# Substitutions in an antibody Fv against an acidic leucine-rich nuclear phosphoprotein

The target is an acidic leucine-rich nuclear phosphoprotein 32 family member.

Target sequence: LTLRKKIHVKIKIRDGKYVRELVLDNCKSNDGKIEGLTAEFVNLEFLSLINVGLISVSNLPKLPKLKKLELSDNRICGGLDMLAEKLPNLTHLNLSGNKLKDISTLEPLKKLECLKSLDLFNCEVTNLNDYRESVFKLLPQLTYLDGYDREDREAPDSDAEVDGVDEEEEDEGE

Starting Fv, numbered sequentially along each chain: VH: QITLKESGPTLVKPTQTLTLTCTVSGFSLKEYGVNWIRQPPGKALEWLGVIWYFHKKDYNAAFMSRLTITKDNSKNQVVLTMNNMDPVDTATYYCARHAGGLSFIGLDYWGQGTLVTVSS VL: DIQMTQSPSSLSASVGDRVTITCKASQDISDRLAWYQQKPGKAPKLLIYDADRLDTGVPDRFSGSGYGTDFTFTISSLQPEDIATYFCQQGYGRSLTFGQGTKLEIK

Predicted starting complex, target first:
Amino acid sequence: LTLRKKIHVKIKIRDGKYVRELVLDNCKSNDGKIEGLTAEFVNLEFLSLINVGLISVSNLPKLPKLKKLELSDNRICGGLDMLAEKLPNLTHLNLSGNKLKDISTLEPLKKLECLKSLDLFNCEVTNLNDYRESVFKLLPQLTYLDGYDREDREAPDSDAEVDGVDEEEEDEGE
Amino acid sequence: QITLKESGPTLVKPTQTLTLTCTVSGFSLKEYGVNWIRQPPGKALEWLGVIWYFHKKDYNAAFMSRLTITKDNSKNQVVLTMNNMDPVDTATYYCARHAGGLSFIGLDYWGQGTLVTVSS
Amino acid sequence: DIQMTQSPSSLSASVGDRVTITCKASQDISDRLAWYQQKPGKAPKLLIYDADRLDTGVPDRFSGSGYGTDFTFTISSLQPEDIATYFCQQGYGRSLTFGQGTKLEIK
Repeated sequence: LTLRKKIHVKIKIRDGKYVRELVLDNCKSNDGKIEGLTAEFVNLEFLSLINVGLISVSNLPKLPKLKKLELSDNRICGGLDMLAEKLPNLTHLNLSGNKLKDISTLEPLKKLECLKSLDLFNCEVTNLNDYRESVFKLLPQLTYLDGYDREDREAPDSDAEVDGVDEEEEDEGE
Repeated sequence: QITLKESGPTLVKPTQTLTLTCTVSGFSLKEYGVNWIRQPPGKALEWLGVIWYFHKKDYNAAFMSRLTITKDNSKNQVVLTMNNMDPVDTATYYCARHAGGLSFIGLDYWGQGTLVTVSS
Repeated sequence: DIQMTQSPSSLSASVGDRVTITCKASQDISDRLAWYQQKPGKAPKLLIYDADRLDTGVPDRFSGSGYGTDFTFTISSLQPEDIATYFCQQGYGRSLTFGQGTKLEIK
């Protein structure tokens, strides 16, 4: 299933303005880009795009109510500046399993003033010396990095929920 | 100079709890994760779990209901606890260092292993 | 969980032969694959990481290749000291699964 076709099916079932959660995991993207997602999803609060082959998030529409974005297991190596412009109220961002190599690629995330939780597990940037200290210094708004706070206390389930949800997430998104 | 050494009982009875300690030297548990792996006699390596450098843990789903990994950074020790042992759990148990941070590179240093036999 | 299938399960070759072992992943794991050598009675030794990079001190007769699901490990000219069992390990998922191993013997 392509990303565009799966979005089209969801719109046929329910008008996009009534959709609060959209799970598009394991679809195929054309040229590593988001296609078919429009600004009609004005009330979207949760978007999941796990393992869709994304290289870029530049085609994201404005999603003013989006709180949680799952981008795990893609091929993103940078270009995160569009997230702050398009997703001003984002609180949770999961970029685990992507191609982020350097702390400098995370600098645009400073503009996500509501960002509370960031997951970078299985990104090369996590192998840098002083990785956790550097990210918390760069992103003072951040409470949780990779599921743990500055004192190595695990995030509560409500802040860390959604990670690891299987193929049944599509049913819960209705 | 990097070393890992497994210690603990070599014989346990069925239903008992196994506790193994991995003592490390030449590196800091604040900088490197440690994995536990087992190998039944004559069989394949089986990954059990990892404790990462900041106490994050991941477990093999087949064992997670009875497996706990903890560590004490100041004592240079990583502890494996495995409940409800069964004869099929007879294996050589290894601890091994993870070469990277939170991204996989490989297990670059291994302990010599300790054979644990589970029998009545 | 991601399953790793090694082929062949055992192999006999002569000194000087080119030896090839394969691993197939049940899903795309990018290049997150390591190869290990285990001699009888010893712990495994890391040979190759990131599918194709030799660890420090590993002789250059060892090599690896692959991306995605299909991976190959090669010994260009087999030496007597290469008698061992060889394992691959994937590191893409949170469960770091091994292949079942390939036992290599000298004819």

Every structure and binding outcome described here is predicted by computation rather than measured.

## VH G101Y

In the starting design, the first reference, VH G101 of CDR-H3 hydrogen-bonds through its backbone to target N127. Tyrosine here is predicted to impair binding. The variant has no reliably modelled pose, so poor accommodation of the large ring is only a possible explanation.

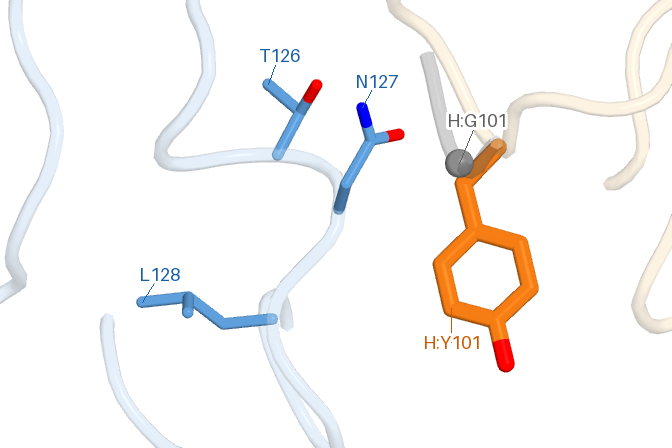
VH G101Y near target T126, N127 and L128, with the old residue gray, the new one orange and target residues blue. The close-ups each come from a single predicted structure, whose polar contacts are dashed; a bond that most other predictions lack is treated as absent in the text.

## VH L102N/S103N

VH L102 rests against target F121, T126 and D146 and shares a backbone hydrogen bond with N122, which VH S103 also touches. Both backbones bond to target T126 and N127. The double asparagine variant comes out behind in the prediction. Its contacts are uncertain; losing leucine's nonpolar surface may matter, but neither substitution is tested alone.

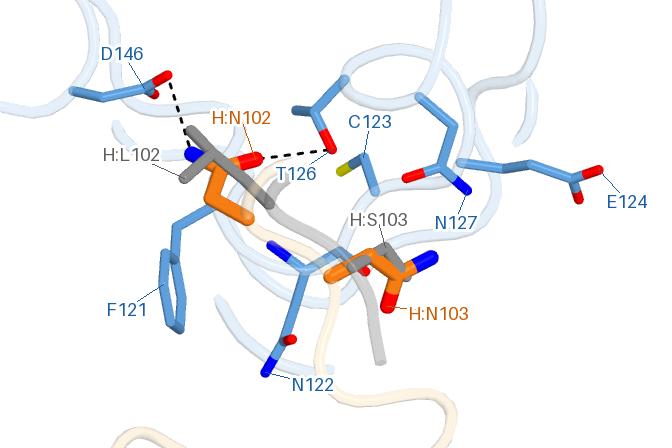
VH L102N/S103N beside target F121, N122, T126, N127 and D146.

## VH F54D / VL Y92R

VH F54 in CDR-H2 lies against target R132 and Y148, while VL Y92 in CDR-L3 touches target D73 and bonds through its backbone to N122. Replacing both with charged residues is predicted to impair binding. No dependable pose emerges. The new charges look complementary to target R132 and D73, but may not repay the loss of two aromatic surfaces.

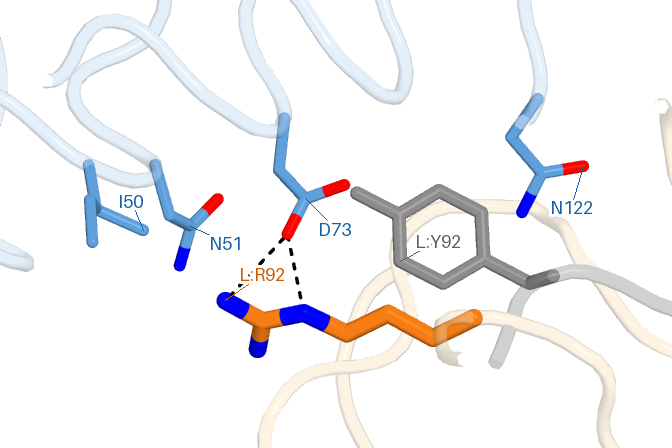
VL Y92R with target I50, N51, D73 and N122.

## VH W52I/F54K

These substitutions remove two CDR-H2 rings: VH W52, which meets target F121, and VH F54, which meets target R132 and Y148. In the prediction, the variant falls behind. Its placement is unresolved, though lost aromatic packing and a positive charge near target R132 are both plausible costs.

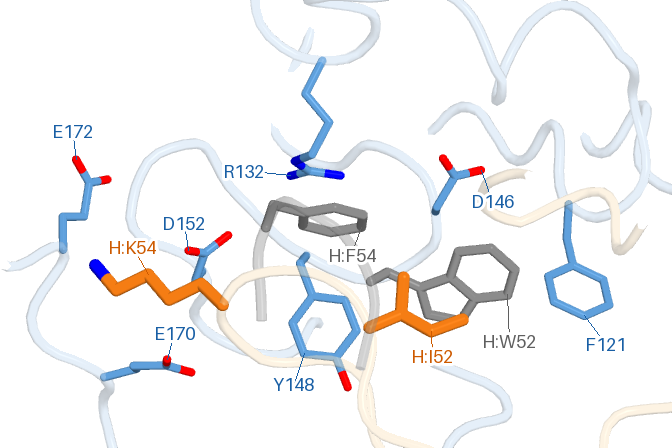
VH W52I/F54K with target F121, R132, Y148 and D152.

## VH D58H

VH D58, also in CDR-H2, only grazes target F121. Histidine comes out ahead in the prediction, and this variant becomes the reference. The new ring settles against target F121, and VH K56 gains a hydrogen bond to the backbone of target D146. An imidazole probably suits the aromatic neighbour better than a carboxylate does, especially on an acidic target.

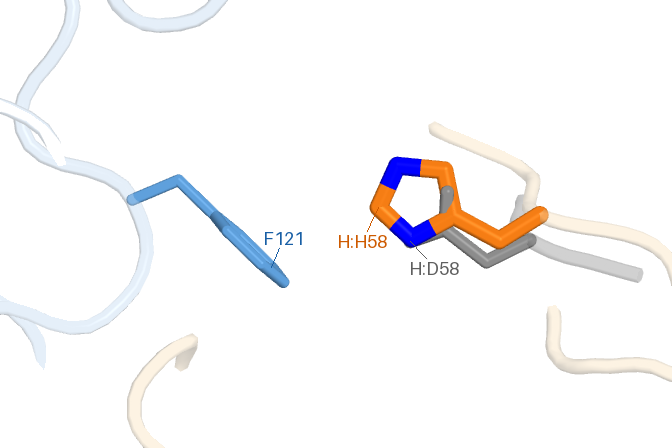
VH D58H next to target F121.

## VH L102T

VH L102 still covers target F121, T126 and D146, with backbone bonds to N122, T126 and N127. Threonine is predicted to impair binding severely. No reliable contacts can be assigned, but this single substitution isolates the position: a short, polar, beta-branched side chain probably cannot fill leucine's place.

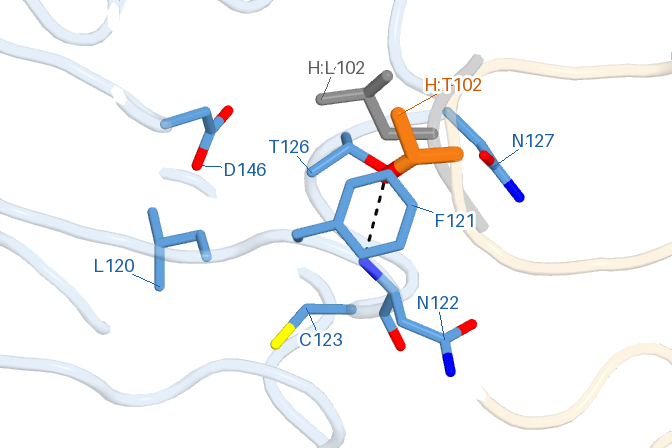
VH L102T among target F121, N122, T126 and D146.

## VH L29V/L102G

VH L29 in CDR-H1 has no consistent target contact, whereas VH L102 sits on target F121, T126 and D146. The variant comes out far behind in the prediction and lacks a settled pose. Given the threonine result, removing the VH L102 side chain is the likelier cause, although VH L29V may contribute.

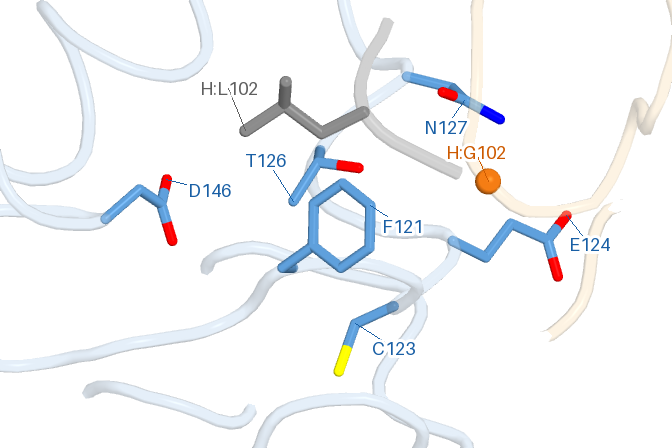
VH L102G, overlaid on the reference pose, with target F121, T126, N127 and D146.

## VH K56R/G101H

VH K56 in CDR-H2 touches target Y148 and bonds to the D146 backbone; VH G101 bonds to target N127. Together the substitutions are predicted to improve binding, and both join VH D58H in the reference.

VH R56 keeps the lysine's contacts and adds a salt bridge to target D119 and packing against F121. VH H101 retains the backbone bond and now leans on target N127. VL R32 gains a hydrogen bond to target N122, while those from VH L102 to target T126 and VL Y92 to target D73 disappear. Arginine's flat, charged tip seems suited to a patch both acidic and aromatic, but the gain belongs to the pair.

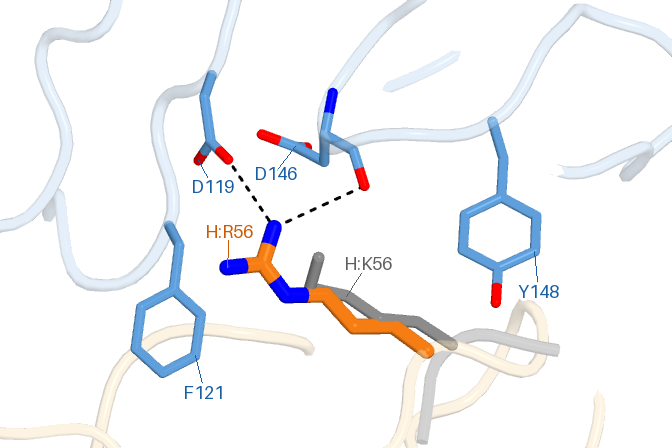
VH K56R with target D119, F121, D146 and Y148.

## VH R56D

VH R56 engages target D119, F121, D146 and Y148. Reversing its charge puts the variant far behind in the prediction. Aspartate keeps only the contact with target Y148, and VH F54, H55 and H58 each lose an interaction, although VL Y92 and R94 make new ones. The short acid is probably repelled by target D119 and D146, and cannot span the patch.

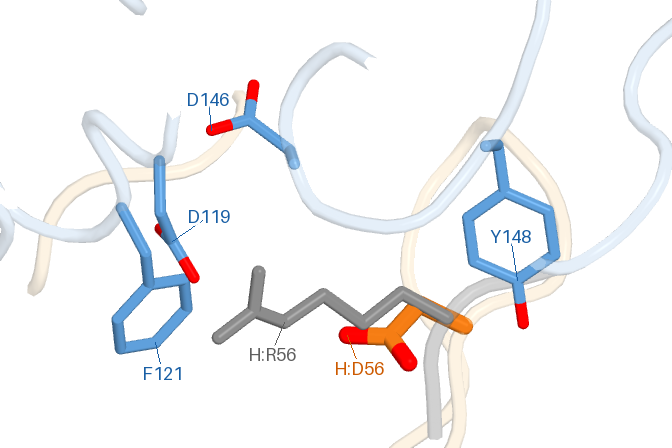
VH R56D with target D119, F121, D146 and Y148.

## VH H101W / VL G93F

VH H101 touches and bonds to target N127, while VL G93 in CDR-L3 merely brushes target F121 and N122. Enlarging both is predicted to impair binding greatly. Crowding at either site is conceivable, but there is no trustworthy pose to show it.

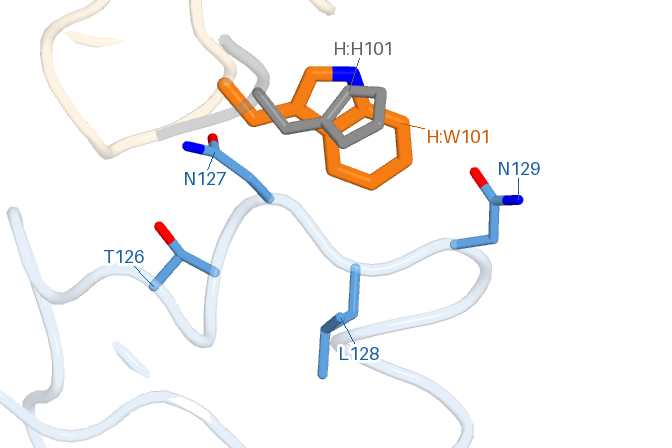
VH H101W near target T126, N127, L128 and N129.

## VH H101W / VL Y92N

Tryptophan again replaces the histidine beside target N127, now with a substitution at VL Y92, which contacts target D73 and N122. This variant comes out behind in the prediction.

VH W101 keeps the backbone bond but not the packing against target N127, and VL N92 scarcely reaches the tyrosine's partners. Neighbouring CDR-H3 contacts rearrange, and VH F54 leaves target R132. Lost packing at both substituted sites may explain the result. The milder setback suggests that the VL substitution influences how the two tryptophan variants fare.

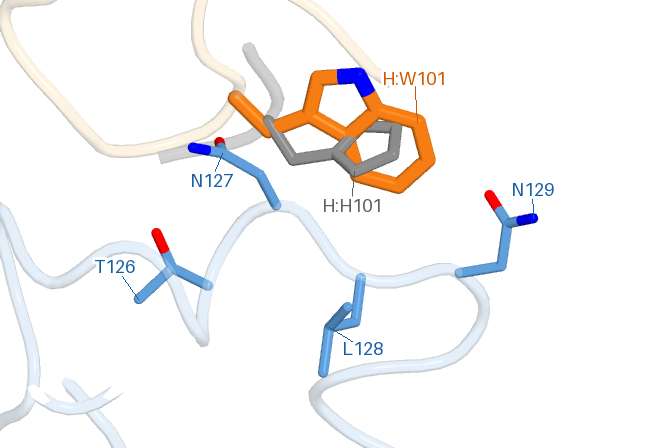
VH H101W beside target residues T126 to N129.

## VH H55G/H101E

The backbone of VH H55 in CDR-H2 bonds to target Y148, and VH H101 lies against target N127. With both histidines replaced, the variant drops far behind in the prediction. Its geometry is uncertain; glycine could loosen CDR-H2, and glutamate brings negative charge to an acidic target.

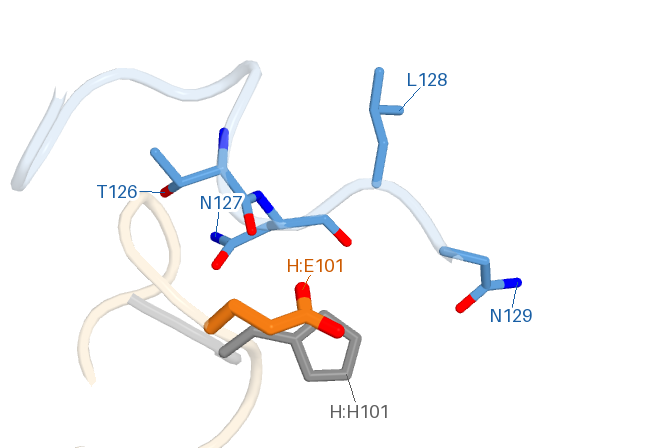
VH H101E, superimposed on the reference pose, near target residues T126 to N129.

## VH H101E

Here VH H55 stays, and only the histidine at target N127 changes. Glutamate alone is predicted to impair binding severely, again without a reliable pose. It is therefore sufficient for a large setback, possibly through charge repulsion and lost packing, while the effect of VH H55G remains unknown.

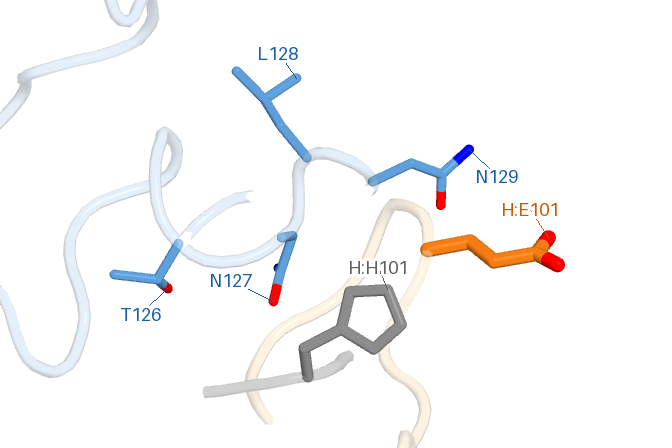
VH H101E, placed on the reference pose, with target T126, N127, L128 and N129.

## VH L102M/F104G

VH L102 contacts target F121, T126 and D146, and both it and VH F104 bond through their backbones to target N122. The prediction places the variant far behind.

Methionine preserves most of leucine's contacts but misses target T126, and glycine hardly meets N122. VH S103 loses its backbone bonds to target T126 and N127, and VL R32 its packing against target N122. Two more flexible residues may leave CDR-H3 less well shaped, though their effects cannot be separated.

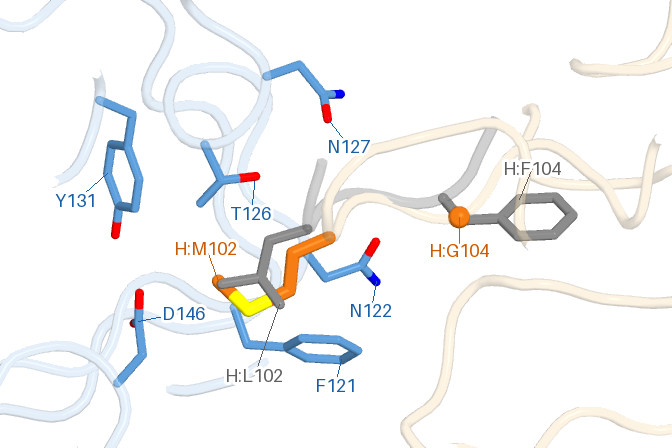
VH L102M/F104G with target F121, N122, T126, N127 and D146.

## VH S103T/F104L

VH S103 touches target N122 and makes backbone bonds to T126 and N127; VH F104 offers only a backbone bond to target N122. The variant comes out ahead in the prediction and becomes the reference.

VH L104 keeps that bond and fits against target F121 and N122, while VH T103 stays on target N122. New contacts link VH R56 to target Y148, VL R32 to target G97 and VL Y92 to target N51. The serine's backbone bonds are lost, as are those from VH L102 to target N127 and VL Y92 to target N122. Closer packing may outweigh these losses, but neither substitution can be credited alone.

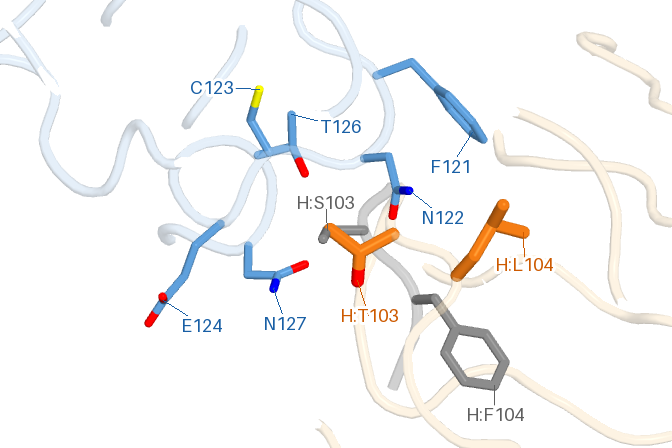
VH S103T/F104L beside target F121, N122, T126 and N127.

## VH L102V / VL R32S

VH L102 remains on target F121, T126 and D146. VL R32 in CDR-L1 hydrogen-bonds to target G97, N98 and N122, but sits near the like charge of target K99. Shortening both is predicted to impair binding greatly, and no convincing pose results. Valine may lack leucine's reach, and serine probably forfeits arginine's bonds even as it removes the repulsion.

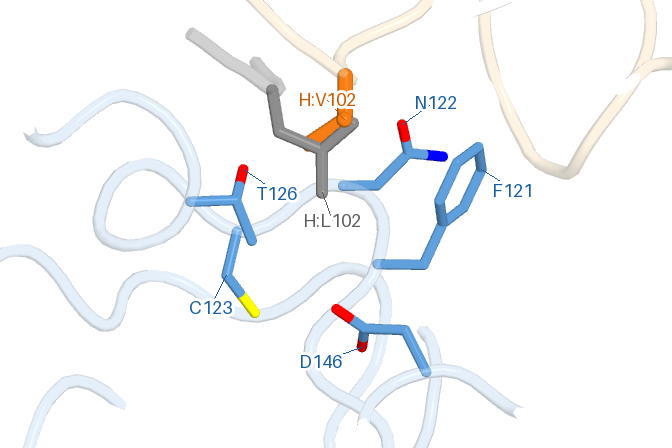
VH L102V among target F121, N122, T126 and D146.

## The final design and what the predictions favor

The best design carries VH K56R/D58H/G101H/S103T/F104L and comes out far ahead of the start in the prediction, with a confidently modelled interface.

Final Fv: VH: QITLKESGPTLVKPTQTLTLTCTVSGFSLKEYGVNWIRQPPGKALEWLGVIWYFHRKHYNAAFMSRLTITKDNSKNQVVLTMNNMDPVDTATYYCARHAGHLTLIGLDYWGQGTLVTVSS VL: DIQMTQSPSSLSASVGDRVTITCKASQDISDRLAWYQQKPGKAPKLLIYDADRLDTGVPDRFSGSGYGTDFTFTISSLQPEDIATYFCQQGYGRSLTFGQGTKLEIK

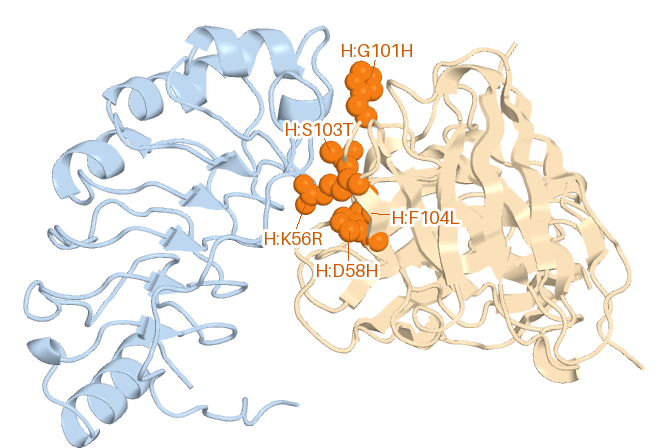
The final complex, with the target pale blue, the binder pale orange and side chains that differ from the start as orange spheres.

The predictions favor a binder that surrounds target F121 with side chains and hydrogen-bonds to neighbouring N122. In CDR-H3, they prefer leucine at VH 102, where every variant with a replacement falls behind. Histidine at VH 101, threonine at 103 and leucine at 104 are also favored, though each enters as part of a pair.

In CDR-H2, the favored arrangement has rings at VH 52 and 58 against target F121, aromatics at VH 53 and 54 against target R132, and arginine at VH 56 reaching target D119. VL R32 and Y92 add hydrogen bonds and packing. The modelled salt bridges from VL D28, D31 and R94 to target R75, K99 and D119, respectively, are untested by substitution, but suggest that charge should be matched locally.

The predictions disfavor acids at VH 56, 58 and 101 and shorter or polar residues at VH 102. Tyrosine at VH 101 also fares poorly, as do paired substitutions that put tryptophan there, glycine at VH 104, or non-aromatic residues at VH 52, VH 54 or VL 92.